Engineer: The target is a homing endonuclease LAGLIDADG domain-containing protein from a marine sediment metagenome: MINTIDMAWLGGLLEGEGWFILKEEKYPTIGINMTAEDTINKVSDMWDRRVYHRRSQWMTVISGAYAIQWMFMLYPFLGECRQKRIREIIKFWREHTYSHASPGIHGMATCHPDRKVHSLGLCRPCYNAQRYIKRRLLRKVG

The starting design is a 92-residue minibinder: MAEEFIENLFSDEAVEKLKNASVDELMEYIGVVNILALKYPADSYPKVARAKDKLYAYAQGKSPDEDYGGFKTVEEAVKVLRDFFKKAAKAE

The predicted pose of the binder on its target:
């Protein structure tokens, strides 16, 4: 569970070092690159996303409905410029489909109501199982 | 003073304004709710967290009449938030 200190820390960090974009003019995205591996590992742990390493840069990124959820939470900790960009991203998101809305990161899983949601409305084990099936289908097609 | 602020933030009048709010107005409102939710650890209470998620879904364009987080309407979610924050502020 994310506390106030961690949220404010992440907001301040992303204000200085992060980016809030519509990747390919379609995908809400929050990302960050730094040479400081320990800092990126902390963000990666908060986002539950992998870390990428190229040359001397470390990166972690979130996208889609998950990024939108984080934009809501981060909003009050950001400066006016980032807030304006988030509002533009939300306007785009609303206009292009509500079907992209995330089940939320604070609720209970649809598959197992006694477990916390991990992603796509699923608890972690069910999400991992679905991802495995999706990977098999993608290999078969191409 | 905290109780009056919370009552006004979650009043019936505030809810009616939310139904017609622009994205700009929604994001400012949600920002204030997020600060309260961090001050009074609302995310430790699953029903309160789901009420907050209902507001997020509404801000993303989901219909106010579509069930989300166990709430049929945004009014139901706001009532849960109001009751929680009033109680939390009073205990402070």
């Amino acid at each position: 569970m994310i506390n106030t200190i961690d949220m404010a820390w992440l907001g301040g960090l992303l204000e200085g070092e992060g980016w809030f974009i519509l990747k390919e003019e379609k995908y809400p995205t929050i990302g960050i690159n730094m040479t400081a591996e320990d800092t990126i590992n902390k963000v990666s742990d908060m986002w539950d996303r992998r870390v990428y390493h190229r040359r001397s840069q470390w990166m972690t990124v979130i996208s889609g409905a998950y990024a939108i959820q984080w934009m809501f939470m981060l909003y009050p900790f950001l400066g006016e410029c980032r807030q304006k960009r988030i509002r533009e991203i939300i306007k785009f998101w609303r206009e292009h489909t509500y079907s992209h809305a995330s089940p939320g990161i604070h609720g209970m899983a649809t598959c197992h109501p006694d477990r916390k949601v991990h992603s796509l409305g699923l608890c972690r084990p069910c999400y991992n199982a679905q991802r495995y099936i999706k990977r098999r289908l993608l290999r078969k097609v191409g | 003073m905290a109780e009056e602020f919370i009552e006004n933030l979650f009043s019936d009048e505030a809810v009616e304004k939310l139904k017609n709010a622009s994205v700009d107005e929604l994001m400012e409102y949600i920002g204030v709710v997020n600060i309260l939710a961090l001050k009074y650890p609302a995310d430790s209470y699953p029903k309160v967290a789901r009420a907050k998620d209902k507001l997020y879904a509404y801000a993303q364009g989901k219909s106010p009449d579509e069930d989300y987080g166990g709430f049929k309407t945004v009014e139901e979610a706001v009532k849960v938030l109001r009751d929680f924050f009033k109680k939390a502020a009073k205990a402070e």

Where do they meet?

Analyst: Binder helices 3 and 4 lie across a largely helical surface. The target offers a nonpolar patch around I68, F72, Y75 and P76, next to W93 and the basic residues R87, K91 and R94. Every structure here, and every gain, loss or lack of change, is computed rather than measured. Each design modifies the best one so far, called the template.

Engineer: What comes of I35L with Y68V? In helix 3, I35 rests on target P76, while loop residue Y68 touches target P103 and hydrogen-bonds to the S102 backbone.

Analyst: This design is expected to be a stronger binder and becomes the template. The binder shifts, with L35 reaching target P76 and F77, L38 leaving target M7 and F77, and V68 making no lasting contact. Leucine may fit the nonpolar patch better, but either swap could be responsible.

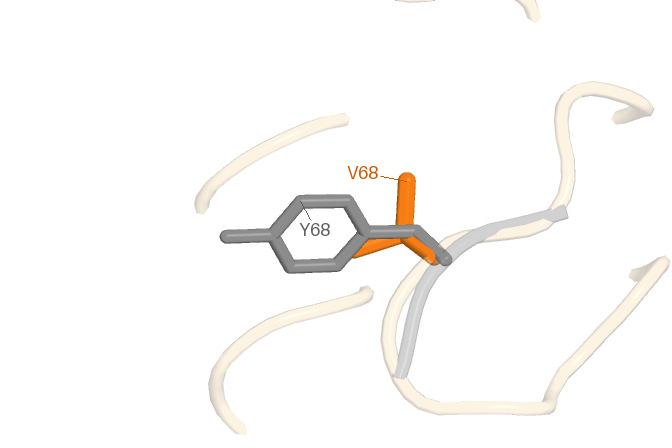
Y68V, with the old side chain gray and the new one orange; target residues, blue in close-ups, are too distant to appear here. Each close-up shows one of several predicted models, with close polar atoms joined by dashes; the text follows the consensus of the predictions, so the two can differ.

Engineer: How about Y56R with K62H? Y56 in helix 4 lies against target Q69, F72 and M73, and K62, in a loop, has no regular partner.

Analyst: Binding is much less likely, by the model. The binder repositions, R56 keeps only target F72, and H62 grazes target L120. Binder D53 also loses its hydrogen bond to target Q69. A flexible, charged arginine is probably a poor substitute for a ring on this surface.

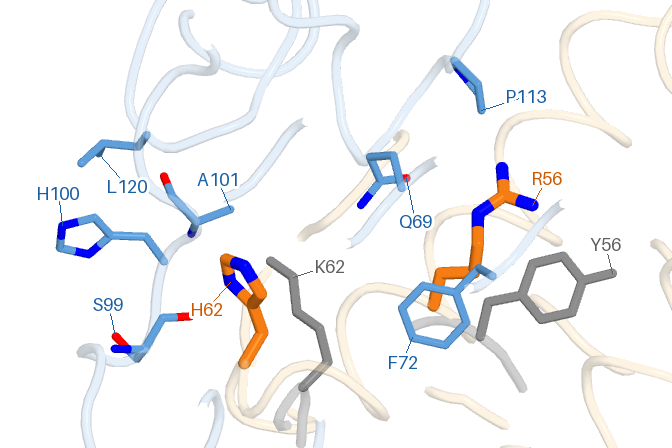
Y56R and K62H, with target residues including Q69, F72 and L120.

Engineer: And D53Q with V78I? D53 in helix 4 hydrogen-bonds to target Q69, whereas V78 in helix 5 has no consistent contact.

Analyst: The pair is more likely to bind, by the model, so both swaps join the template. Q53 keeps the bond to target Q69, I78 stays off the interface, and binder L38 regains target F77. The contacts don't clearly explain the gain. A longer, neutral side chain at 53 might bond more comfortably, or I78 might help the binder's own fold.

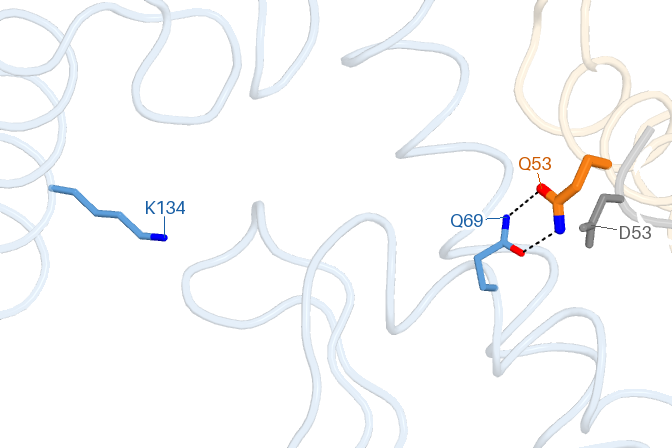
D53Q beside target Q69 and K134.

Engineer: Take N34Q with Q60E. N34 in helix 3 hydrogen-bonds to the target's F72 backbone. Q60 in helix 4 nestles among target I68, F72, W93 and Y98, and hydrogen-bonds to W93.

Analyst: Expected binding is about the same, and the template stays. Q34 bonds to the target's M73 backbone instead. E60 keeps its neighbours and adds hydrogen bonds to target Q69 and Y98, but binder E28 loses its salt bridge to target R87. Gains and losses may cancel, so added hydrogen bonds need not mean a better design.

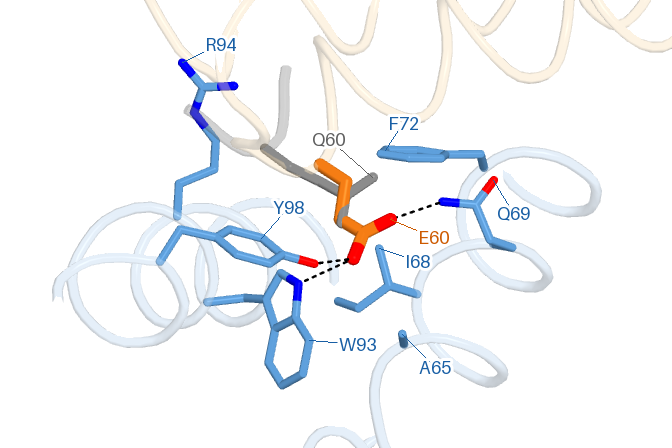
Q60E among target residues including I68, Q69, F72, W93 and Y98.

Engineer: What about L26Y with A59R? L26 in helix 3 only brushes target R94. A59 in helix 4 sits on target F72, and its backbone hydrogen-bonds to target R94.

Analyst: A much weaker binder is expected. The model cannot place it reliably, so there are no new contacts to read. Both swaps add bulk, and the space that alanine occupies against target F72 may be too tight for arginine.

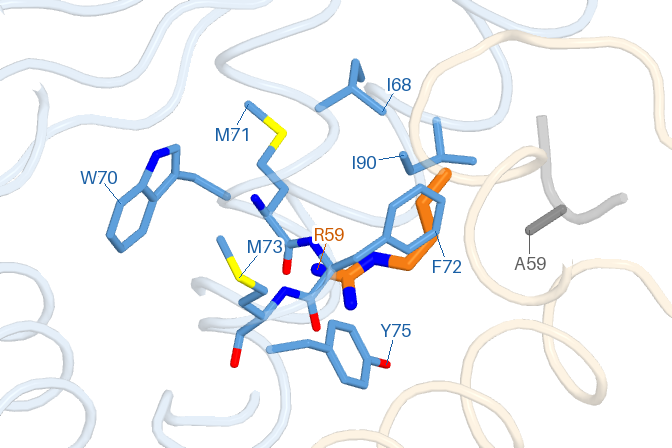
A59R overlaid on the template's pose, near target residues including I68, F72, Y75 and I90.

Engineer: Suppose the swaps are Y56H and A59E. Y56 now touches target Q69 and F72, and A59 meets target F72 and R94.

Analyst: By the model, this one is far less likely to bind, and no dependable arrangement emerges. Glutamate would put a charge beside target F72 while histidine offers it a smaller, more polar ring. Either could spoil the nonpolar fit.

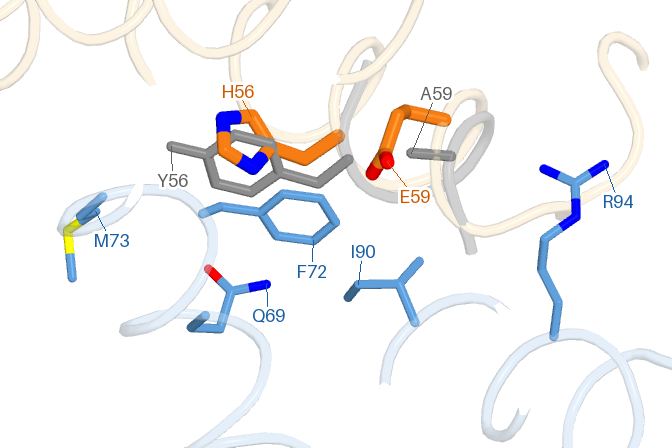
A59E and Y56H overlaid on the template's pose, with target residues including Q69, F72 and R94.

Engineer: How does Y56T fare with G61F? Y56 leans on target Q69 and F72, and loop residue G61 skims target R94 and Y98.

Analyst: It is expected to be a far weaker binder. In a shifted pose, T56 retains target F72, and F61 lies against target T97 and Y98, with backbone hydrogen bonds to R94 and Y98. However, binder Q53 loses target Q69 and binder Q60 loses target W93. The new loop contacts apparently fail to make up for a loosened helix 4.

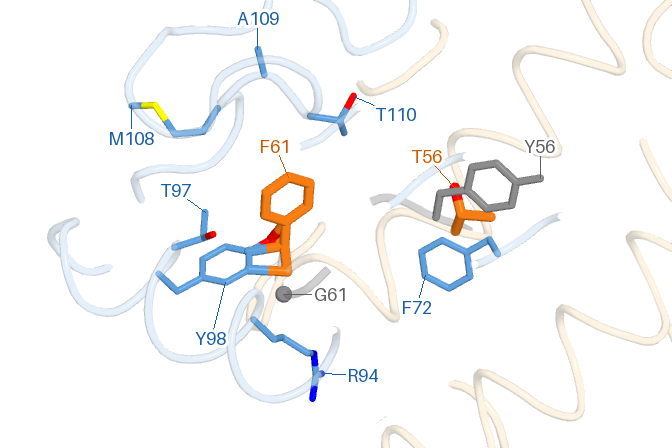
G61F and Y56T, with target residues including F72, R94, T97 and Y98.

Engineer: Within helix 3, what do I30V and L35K do? I30 contacts target F72, and L35 covers target P76 and F77.

Analyst: They make binding much less likely, by the model. V30 still meets target F72, and K35 keeps target P76 but gives up F77. Lysine's charge probably suits this greasy patch poorly, though the shorter valine may cost something too.

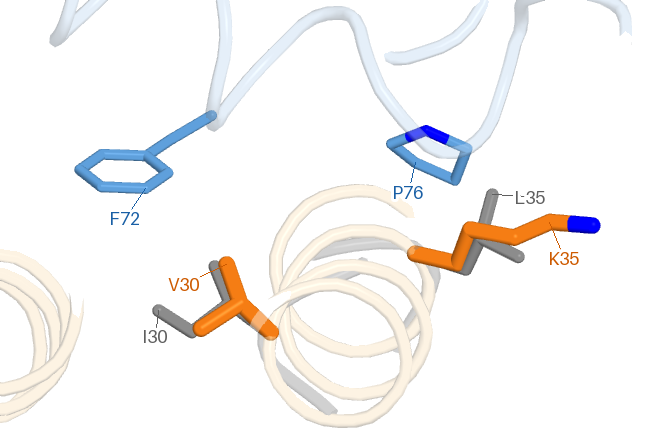
L35K and I30V with target F72 and P76.

Engineer: Consider N34R with Q53N. The old residues hydrogen-bond to the target's F72 backbone and to its Q69, respectively.

Analyst: The expectation is a much weaker binder, with no trustworthy placement on the target. Arginine may be too large to sit so near the target backbone, or asparagine too short to stand in for glutamine. Since the equally short aspartate reaches target Q69 in an earlier template, length alone is a doubtful explanation.

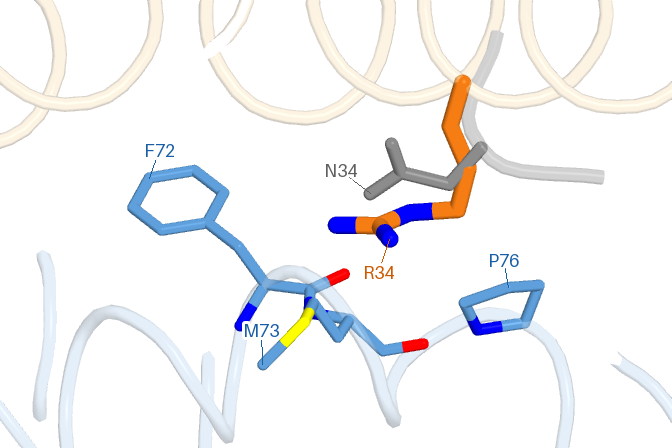
N34R with target F72, M73 and P76.

Engineer: What happens with D24E and Q60N? D24 in helix 3 forms salt bridges with target R87 and K91, and Q60 sits among target I68, F72, W93 and Y98.

Analyst: The design is far less likely to bind, by the model. The binder moves, E24 just grazes target R87 without either salt bridge, and N60 makes only glancing contacts, losing the hydrogen bond to target W93. Both swaps preserve the functional group and alter its reach, which suggests that length matters at one or both positions.

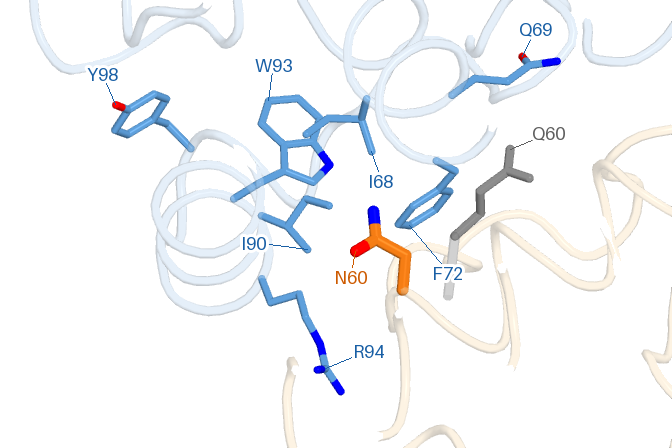
Q60N with target residues including I68, F72, W93 and R94.

Engineer: And D24Y with Y56F? D24 pairs with target R87 and K91, while Y56 rests against target Q69 and F72.

Analyst: That is expected to be a weaker binder. Y24 lies along target R87 but cannot form salt bridges, and F56 holds target F72 but not Q69. Binder E28 also loses its salt bridge to target R87. The missing acid is a plausible cause, although the missing hydroxyl at 56 may contribute.

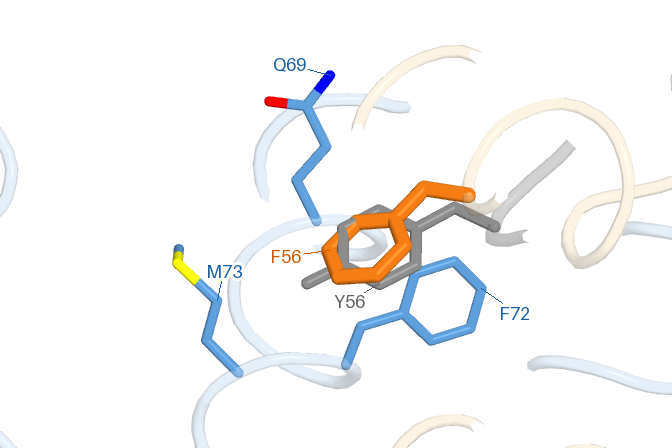
Y56F beside target Q69, F72 and M73.

Engineer: Where do E28M and Q53F lead? E28 in helix 3 touches and hydrogen-bonds to target Y75, besides pairing with target R87. Q53 bonds to target Q69.

Analyst: To a design that is much less likely to bind, by the model, and whose position on the target is uncertain. Neither nonpolar replacement can reproduce those polar links, which may help to align the two helices.

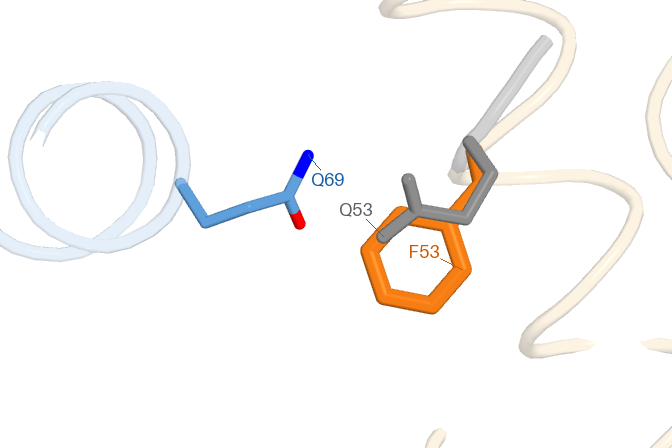
Q53F overlaid on the template's pose beside target Q69.

Engineer: What if E28Q accompanies Q60N? E28 engages target Y75 and R87, and Q60 bonds to target W93 amid I68, F72 and Y98.

Analyst: A far weaker binder is expected, and the model settles on no reliable complex. Q28 lacks the charge for a salt bridge. Both designs containing Q60N fare badly, which casts suspicion on the shorter side chain, though neither isolates it.

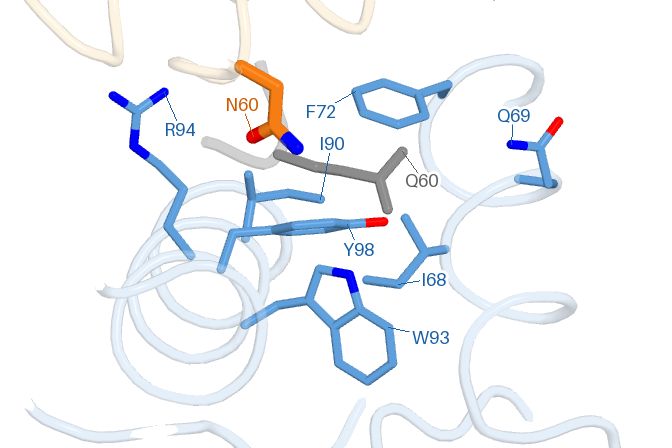
Q60N overlaid on the template's pose, with target residues including I68, F72, W93 and Y98.

Engineer: How about V23A and L38A, toward opposite ends of helix 3? V23 touches target I90, K91 and R94. L38 touches target T4 and F77, with a backbone hydrogen bond to T4.

Analyst: The design is about as likely to bind as the template, by the model, and is not carried forward. A23 keeps only target R94, and A38 only a contact with target T4, while binder N34 picks up target P76. Bulk at these ends of the helix seems dispensable.

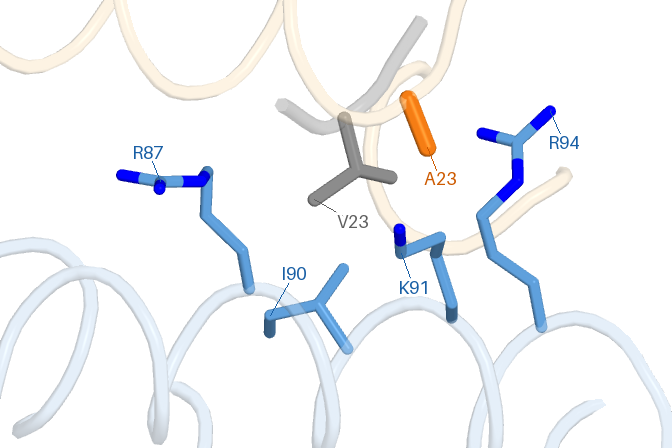
V23A with target R87, I90, K91 and R94.

Engineer: What of A2M in helix 1 and T73S in a loop? Neither old residue has a persistent target contact.

Analyst: Expected binding is essentially unchanged, so the template stands. M2 and S73 also stay clear of the target, which is consistent with the neutral result.

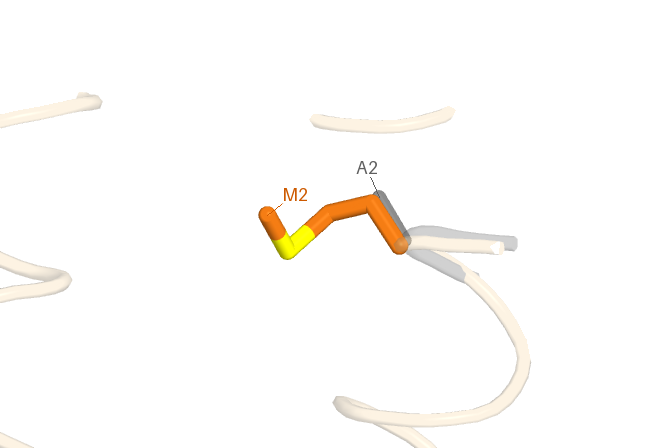
A2M, with no target residue near enough to draw.

Engineer: And Q53H with A59I? Q53 bonds to target Q69, while A59 rests on target F72 and bonds through its backbone to target R94.

Analyst: This is expected to be a much weaker binder. H53 trades target Q69 for G104, I105 and P113. I59 keeps the backbone bond but loses target F72, and binder D24 loses its salt bridge to target K91. Every larger residue tried at 59 accompanies a steep decline, suggesting limited room, though each comes with another swap.

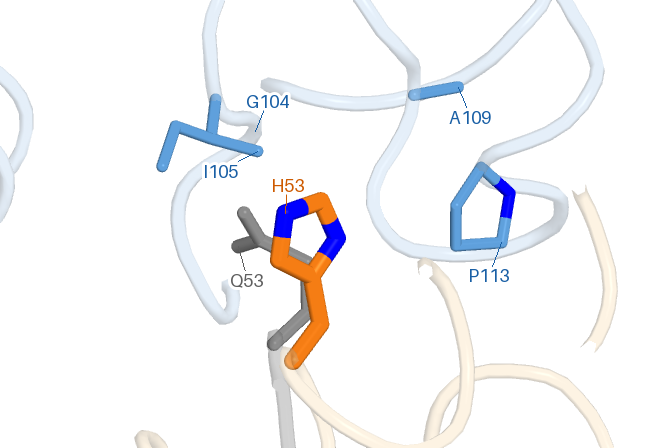
Q53H with target G104, I105, A109 and P113.

Engineer: Which design comes out best overall?

Analyst: The template carrying I35L, D53Q, Y68V and V78I, which is expected to be a much stronger binder than the starting design: MAEEFIENLFSDEAVEKLKNASVDELMEYIGVVNLLALKYPADSYPKVARAKQKLYAYAQGKSPDEDVGGFKTVEEAIKVLRDFFKKAAKAE

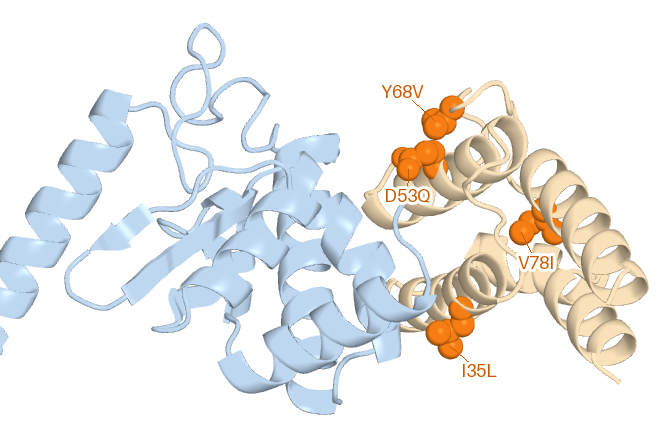
The whole final complex, with the target pale blue, the binder pale orange and side chains that differ from the start as orange spheres.

Engineer: So what does this target want from a binder?

Analyst: The predictions favor a close, largely nonpolar cover over target F72, supplied by binder M27, I30, an aromatic Y56 and a small A59, with leucine at 35 on target P76 and F77. Around it they favor polar side chains of suitable reach: acidic D24 and E28 facing the target's R87 and K91 patch, an amide at 34 for the target backbone, Q53 for target Q69, and glutamine, or perhaps glutamate, at 60 for target W93. Binder positions 23 and 38 tolerate alanine.

The predictions disfavor designs that enlarge binder A59, replace Y56, shorten Q60, put a positive charge at 34 or 35, or disturb D24, E28 or Q53. Because the swaps all come in pairs, each preference at a single position remains an inference.